The target was an Ig-like domain-containing protein from haplochromine cichlids, possibly just one domain of it. The site lay along a strand near its C-terminus and on the neighbouring loops, and the binder was a nanobody (VHH).

Target sequence: FLSSLFYLSVFFCSLSVPPPQVVNVTDADESVLLPFKTTAVLPQHVTVEWTLTEPTERMVHVYESGNNQPDNQDQDYKDRTEMKEDPLRTGDLSLTLKKPRLTDSGIYTCTVCNKDGHMLLQRVVTLRWKQSAS

Starting nanobody: QVQLQESGGGLVQAGGSLRLSCAASGISISSKVNAWYRQTPGKQRERIAIITSGGFEEYVDSVKGRFTISRDDAKNTMYLQMNSLIPEDTAVYYCNLERVEGGQILHFWGRGTQVTVSS

A model of the two together, with the target as the first chain:
Amino acid sequence: FLSSLFYLSVFFCSLSVPPPQVVNVTDADESVLLPFKTTAVLPQHVTVEWTLTEPTERMVHVYESGNNQPDNQDQDYKDRTEMKEDPLRTGDLSLTLKKPRLTDSGIYTCTVCNKDGHMLLQRVVTLRWKQSAS
Amino acid sequence: QVQLQESGGGLVQAGGSLRLSCAASGISISSKVNAWYRQTPGKQRERIAIITSGGFEEYVDSVKGRFTISRDDAKNTMYLQMNSLIPEDTAVYYCNLERVEGGQILHFWGRGTQVTVSS
């Protein structure tokens, strides 16, 4: 029996997983890294999608078959996103977001899908804008 | 290469039983949290059962007493025993591993297996 105010979701998360990852950014930062690195060996024919999922859904970056796909990218992110070289071989799917803005704040989800659309791997990162007094 | 593959789904009469398996390759099933999710069309995936590395189990109310999650680390497989099935259990069932790597929470997903419960 669980009596805490955090019963259902939060209690299990506290027992089983570390706290949600938050990345802080300010107007002094020229870029920010949304981290996603894994030692798991990934298939080479997958799509890697970084999406802003909250407050509104926007396509941030798409990587498929060795190519970044700028045509699928939301215009607000154009020319501001970068992934490392050979991310499927290295397991480093981190996204660099350049010239961060207050409106970039939110919950980012990276999803690795096979060619059939099945989700294989997922990472959630919260980007939080910190005020300059902080 | 990493893969989670569910099996054991299919068509079953109400009141029947199924045992789902999730075999991991390229990754260890031994994680802090293993879970089963299910999804019906047009809805988000629902986590219905978890098992932790310490053996703690938790279930949503709708399956409590009917479903049992288990894990066999030697076979690199986890299971969902599903008893007393009802038509409302019809869904695609997915296994999920929540792994922590370098302070990062990563969710690995299987391809899913269909369970259909007919009256």
């Amino acid at each position: 029996f669980l009596s805490s105010l955090f019963y259902l979701s939060v209690f299990f998360c506290s027992l089983s997983v570390p706290p949600p990852q938050v990345v802080n950014v300010t107007d002094a930062d020229e870029s920010v890294l949304l981290p996603f690195k894994t030692t798991a060996v990934l298939p080479q024919h997958v799509t890697v999608e970084w999406t802003l999922t909250e407050p509104t859904e926007r396509m941030v970056h798409v990587y498929e078959s060795g190519n970044n796909q700028p045509d699928n990218q939301d215009q607000d992110y154009k020319d501001r996103t970068e992934m490392k070289e050979d991310p499927l071989r290295t397991g480093d799917l981190s996204l660099t977001l350049k010239k961060p803005r207050l409106t970039d704040s939110g919950i980012y989800t990276c999803t690795v899908c096979n060619k059939d659309g099945h989700m294989l791997l997922q990472r959630v990162v919260t980007l939080r804008w910190k005020q300059s007094a902080s | 290469q990493v893969q989670l593959q569910e099996s054991g789904g299919g068509l079953v009469q109400a009141g029947g039983s199924l045992r789902l398996s999730c075999a991991a390759s390229g990754i260890s099933i031994s994680s802090k949290v293993n879970a089963w999710y299910r999804q019906t069309p047009g809805k988000q995936r629902e986590r219905i059962a978890i098992i932790t590395s310490g053996g703690f189990e938790e279930y949503v109310d709708s399956v409590k007493g009917r479903f049992t999650i288990s894990r066999d680390d030697a076979k690199n497989t986890m299971y969902l025993q599903m008893n007393s099935l009802i038509p409302e259990d019809t869904a695609v069932y997915y296994c999920n591993l929540e792994r922590v790597e370098g302070g990062q929470i990563l969710h690995f997903w299987g391809r899913g297996t269909q369970v259909t419960v007919s009256s």

Residues are numbered sequentially along each chain, not by an antibody scheme. All structures and outcomes came from computation, and none was measured in the laboratory. Each step made one replacement in the template, meaning the best design so far, and was compared with it.

## Step 1: I105->F

I105->F in CDR3 was predicted to weaken binding greatly and was not kept. The isoleucine had rested against target P18, with its backbone hydrogen-bonded to target R123. The variant could not be placed reliably, perhaps because the larger, rigid ring did not fit beside the proline.

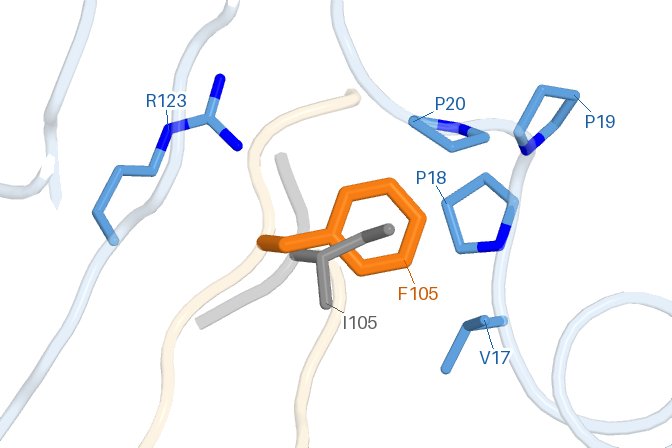
I105->F overlaid on the earlier pose, with the old side chain gray, the new one orange and target residues, including P18 and R123, blue. These views use one predicted model apiece and draw its polar contacts as dashes; the text goes by what most predictions agree on, which may be fewer bonds.

## Step 2: V33->N

With V33->N in CDR1, predicted affinity decreased, so valine stayed. It had made no consistent contact, and asparagine only grazed target S16. The pose moved and binder V2 lost its packing against target L120, a hydrophobic contact that the marginal new one probably could not make up for.

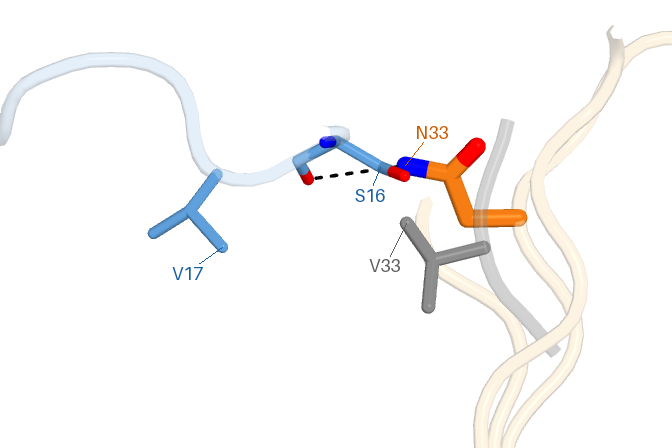
V33->N with target S16 and V17.

## Step 3: E98->R

The CDR3 replacement E98->R underperformed badly in silico and was discarded. The glutamate had no steady partner on the target, and the variant had no dependable pose, so the contacts did not explain the cost of this charge reversal.

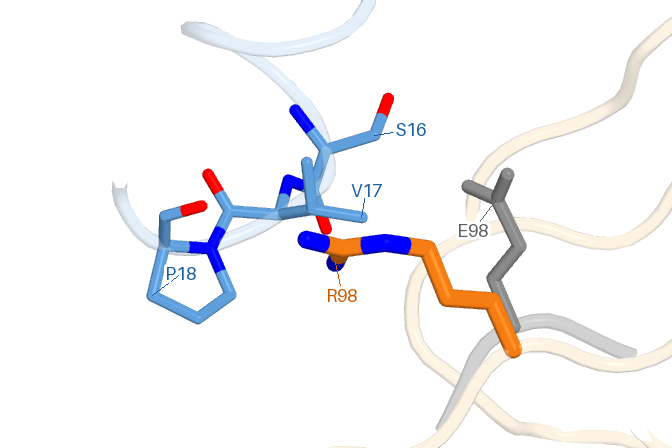
E98->R overlaid on the earlier pose, with target S16, V17 and P18.

## Step 4: Q104->D

Predicted affinity was far lower with Q104->D in CDR3, and the template was unchanged. Glutamine had hydrogen-bonded to the backbone of target F36 and K37 while lying against both and R123. Aspartate is shorter and its charged side chain cannot donate a hydrogen bond, which may be why no reliable binding mode emerged.

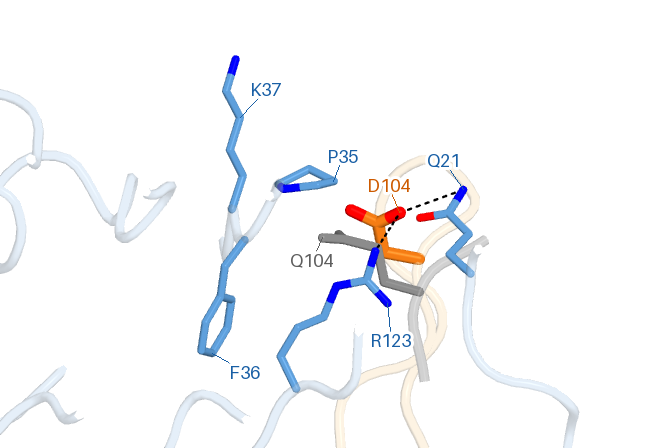
Q104->D with target F36, K37 and R123.

## Step 5: E101->R

E101->R in CDR3 was expected to give a much weaker binder and was dropped. Glutamate had packed against target T38 and formed hydrogen bonds with T38, T39 and the T39 backbone. A carboxylate readily accepts such bonds from hydroxyls and backbone amides. Arginine, a donor, probably could not reproduce them, and the variant's placement was uncertain.

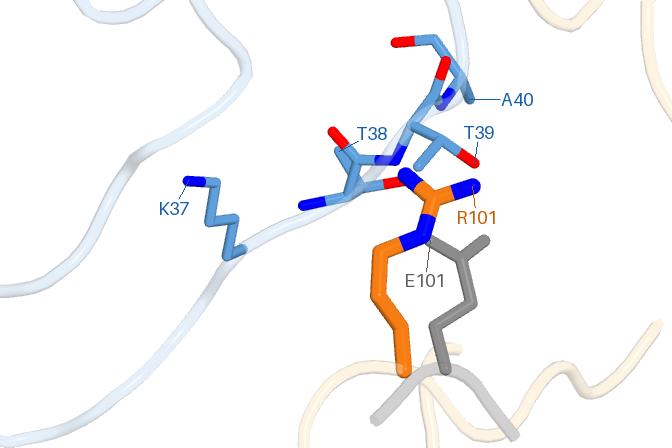
E101->R overlaid on the earlier pose, with target T38 and T39.

## Step 6: G102->Y

G102->Y in CDR3 was predicted to strengthen binding, and the variant became the template. Glycine had made no lasting contact, whereas tyrosine lay against target K37 and T39. The pose shifted and binder I105 lost its backbone hydrogen bond to target R123, but the surface covered by the ring appeared to outweigh that loss.

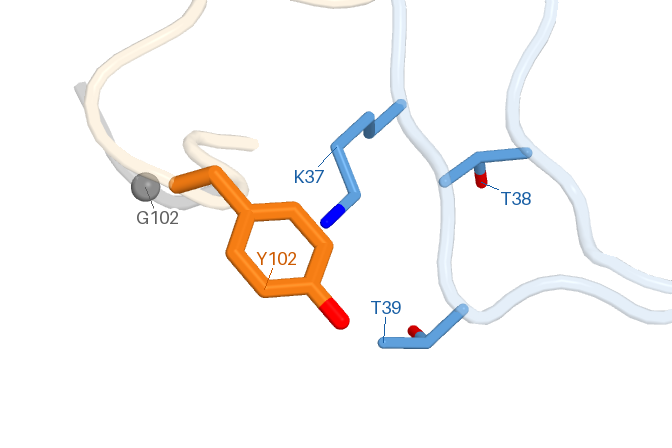
G102->Y with target K37, T38 and T39.

## Step 7: F108->N

Predicted affinity decreased sharply with F108->N in CDR3, so phenylalanine was retained. Its ring had sat against target A40 and L121. A small polar amide is likely a poor match for those nonpolar side chains, and the variant had no well-defined pose.

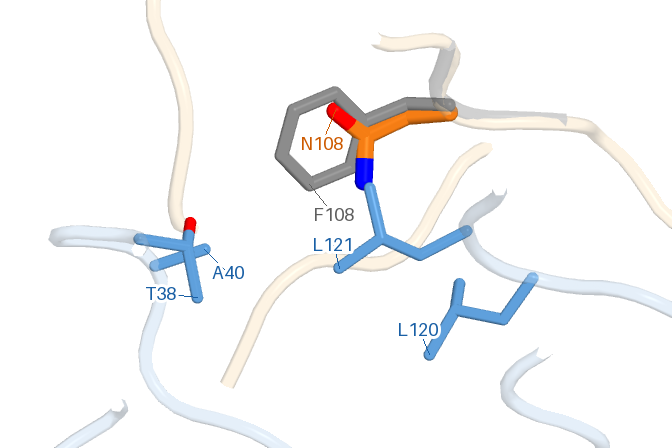
F108->N overlaid on the earlier pose, with target A40 and L121.

## Step 8: L106->R

L106->R in CDR3 underperformed the template by a wide margin in silico and was set aside. Leucine had nestled against target F36, T38 and R123. The variant could not be positioned with confidence, plausibly because it put a long, positive side chain into a packed spot beside the target's own arginine.

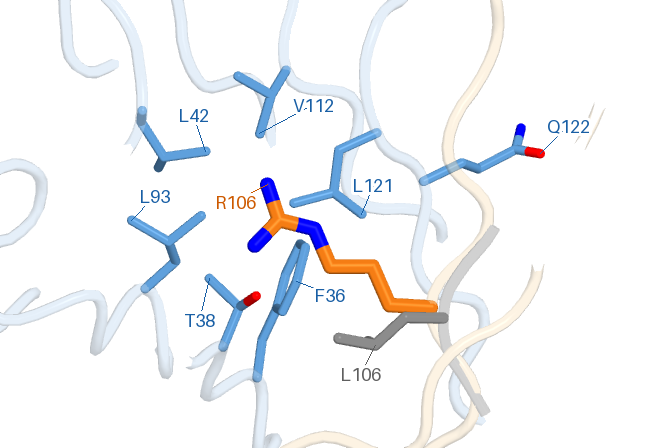
L106->R overlaid on the earlier pose, with target F36, T38 and L121.

## Step 9: G54->D

Predicted affinity increased with G54->D in CDR2, which was carried forward. Neither glycine nor aspartate touched the target consistently. The pose changed, but no direct contact accounted for the gain.

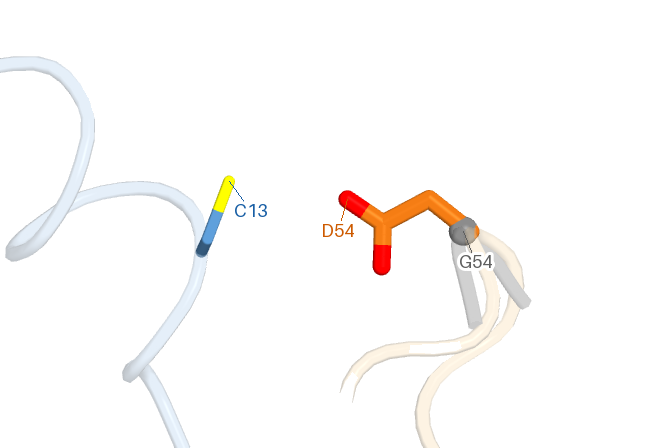
G54->D with target C13, the old binder overlaid on the new pose.

## Step 10: L106->I

L106->I left predicted affinity about the same, and the template kept leucine. Isoleucine preserved the packing against target F36 and T38 and met L121 in place of R123. Taken with the arginine result, this suggested that the position needed a medium-sized hydrophobic side chain, with its branching mattering little.

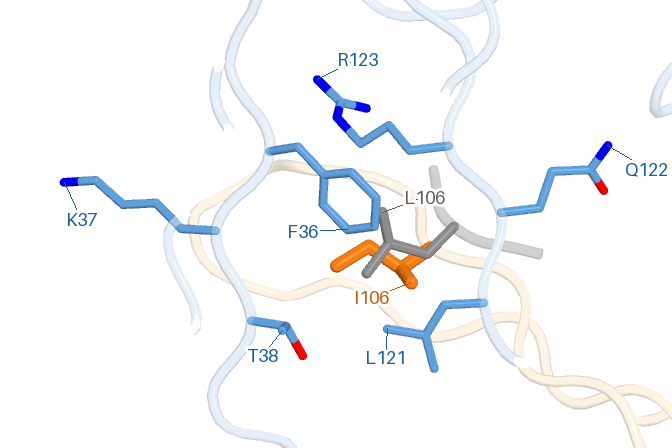
L106->I with target F36, T38, L121 and R123.

## Step 11: E101->I

E101->I was predicted to weaken binding severely and was not adopted. An aliphatic side chain cannot form the glutamate's hydrogen bonds to target T38 and T39, and no trustworthy pose was found. With arginine also disfavored, the likely requirement here was a hydrogen-bond acceptor.

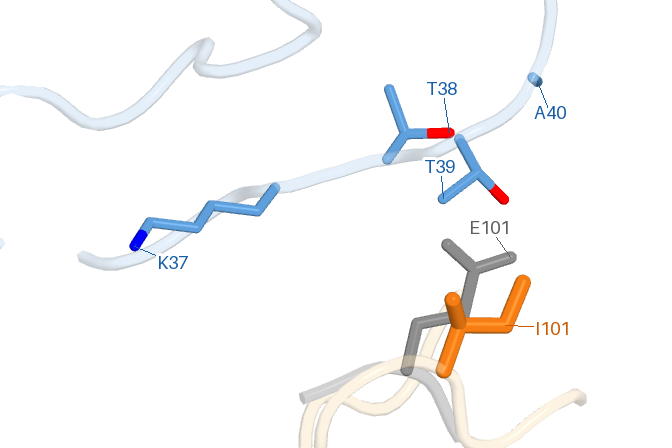
E101->I with target K37, T38, T39 and A40.

## Step 12: H107->F

H107->F in CDR3 outperformed the template in silico and was incorporated into it. Histidine's only steady contact had been a backbone-to-backbone hydrogen bond with target Q122. Phenylalanine kept that bond and added packing against target P18 and Q122. Aromatic rings sit well on proline, which may explain the gain even though the pose shifted and binder Q104 lost its bond to the target F36 backbone.

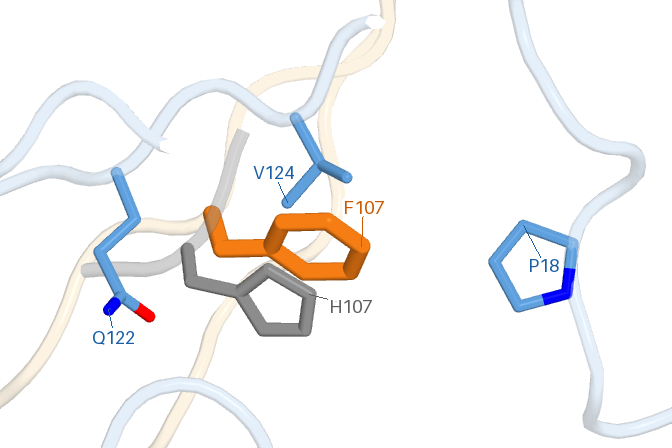
H107->F with target P18, Q122 and V124.

## Step 13: Q104->Y

With Q104->Y, the nanobody was expected to be a far weaker binder, so glutamine remained. Tyrosine kept the contacts with target P35, F36 and R123 and the bond to the K37 backbone, and added packing on K37. The pose moved, however. Although binder L106 reached target L121, binder R47 lost its hydrogen bond to the target S16 backbone, binder E98 its packing on target P18, and binder G103 its backbone bond to target Q21. The bulkier ring seemed to fit only at the expense of contacts elsewhere.

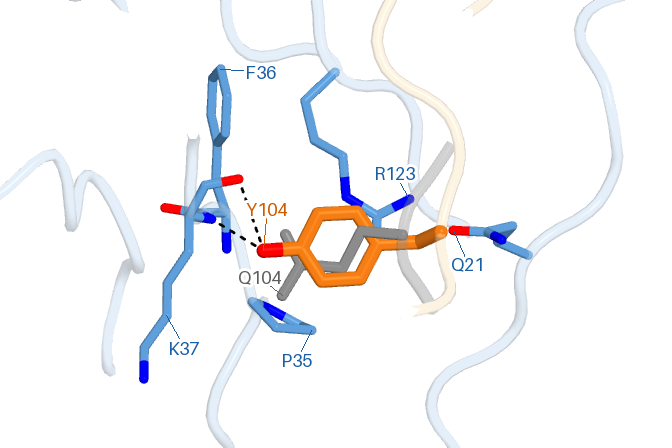
Q104->Y with target Q21, P35, F36, K37 and R123.

## Step 14: F108->Y

F108->Y performed on a par with the template in silico and was not carried forward. The ring still lay against target A40 and L121, and tyrosine added a hydrogen bond to T38, while binder E101 moved its packing from target T38 to T39. The new bond may only have repaid the cost of taking a hydroxyl out of water.

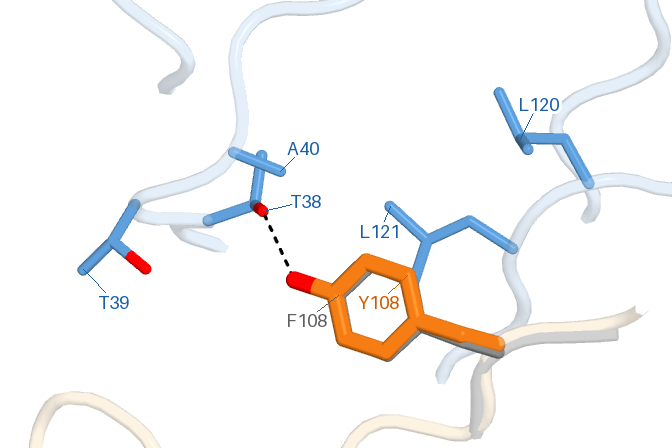
F108->Y with target T38, T39, A40 and L121.

## Step 15: Y102->F

Predicted affinity was essentially unchanged by Y102->F, and tyrosine stayed. Phenylalanine covered target K37 and T39 as tyrosine had, and also touched T38. The earlier gain over glycine therefore did not seem to depend on the hydroxyl.

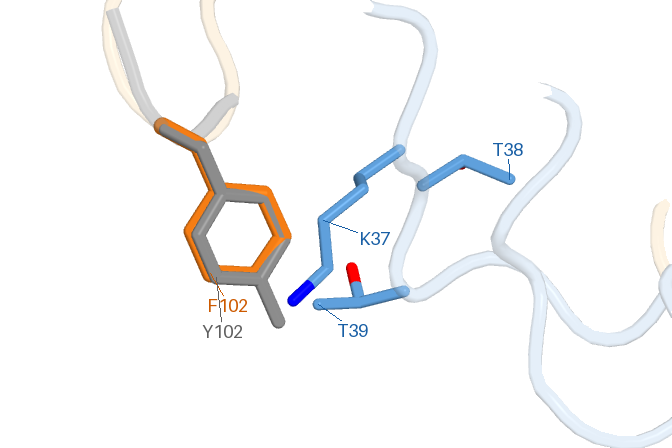
Y102->F with target K37, T38 and T39.

## The resulting design

The best design carried G54->D/G102->Y/H107->F. Its predicted affinity was far higher than that of the starting nanobody, and its interface was modelled with confidence.

Final sequence: QVQLQESGGGLVQAGGSLRLSCAASGISISSKVNAWYRQTPGKQRERIAIITSDGFEEYVDSVKGRFTISRDDAKNTMYLQMNSLIPEDTAVYYCNLERVEYGQILFFWGRGTQVTVSS

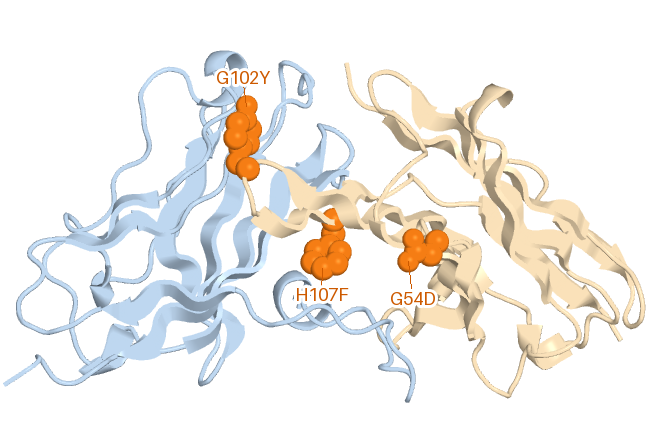
The final complex, with the target pale blue, the binder pale orange and the side chains of G54->D/G102->Y/H107->F as orange spheres.

## What the target wanted

The predictions favored an interface carried by CDR3, bridging the target's F36 to A40 loop and its L120 to R123 strand. Binder F107 and framework W109 paired with that strand through backbone hydrogen bonds.

On the binder, they favored glutamate at 101 to accept hydrogen bonds from the target's threonines, and a slender glutamine at 104 to reach the loop backbone. Packing was best served by leucine or isoleucine at 106, phenylalanine or tyrosine at 102 and 108, and phenylalanine at 107 against target P18. Aspartate was preferred to glycine at 54, for reasons the contacts did not reveal.

The predictions disfavored arginine at binder positions 98, 101 and 106, isoleucine at 101, asparagine at 33 and 108, and aspartate at 104. Aromatic rings helped where the old side chain had made no steady contact, at 102 and 107, but were costly at 104 and 105, where the existing side chains already lay against the target.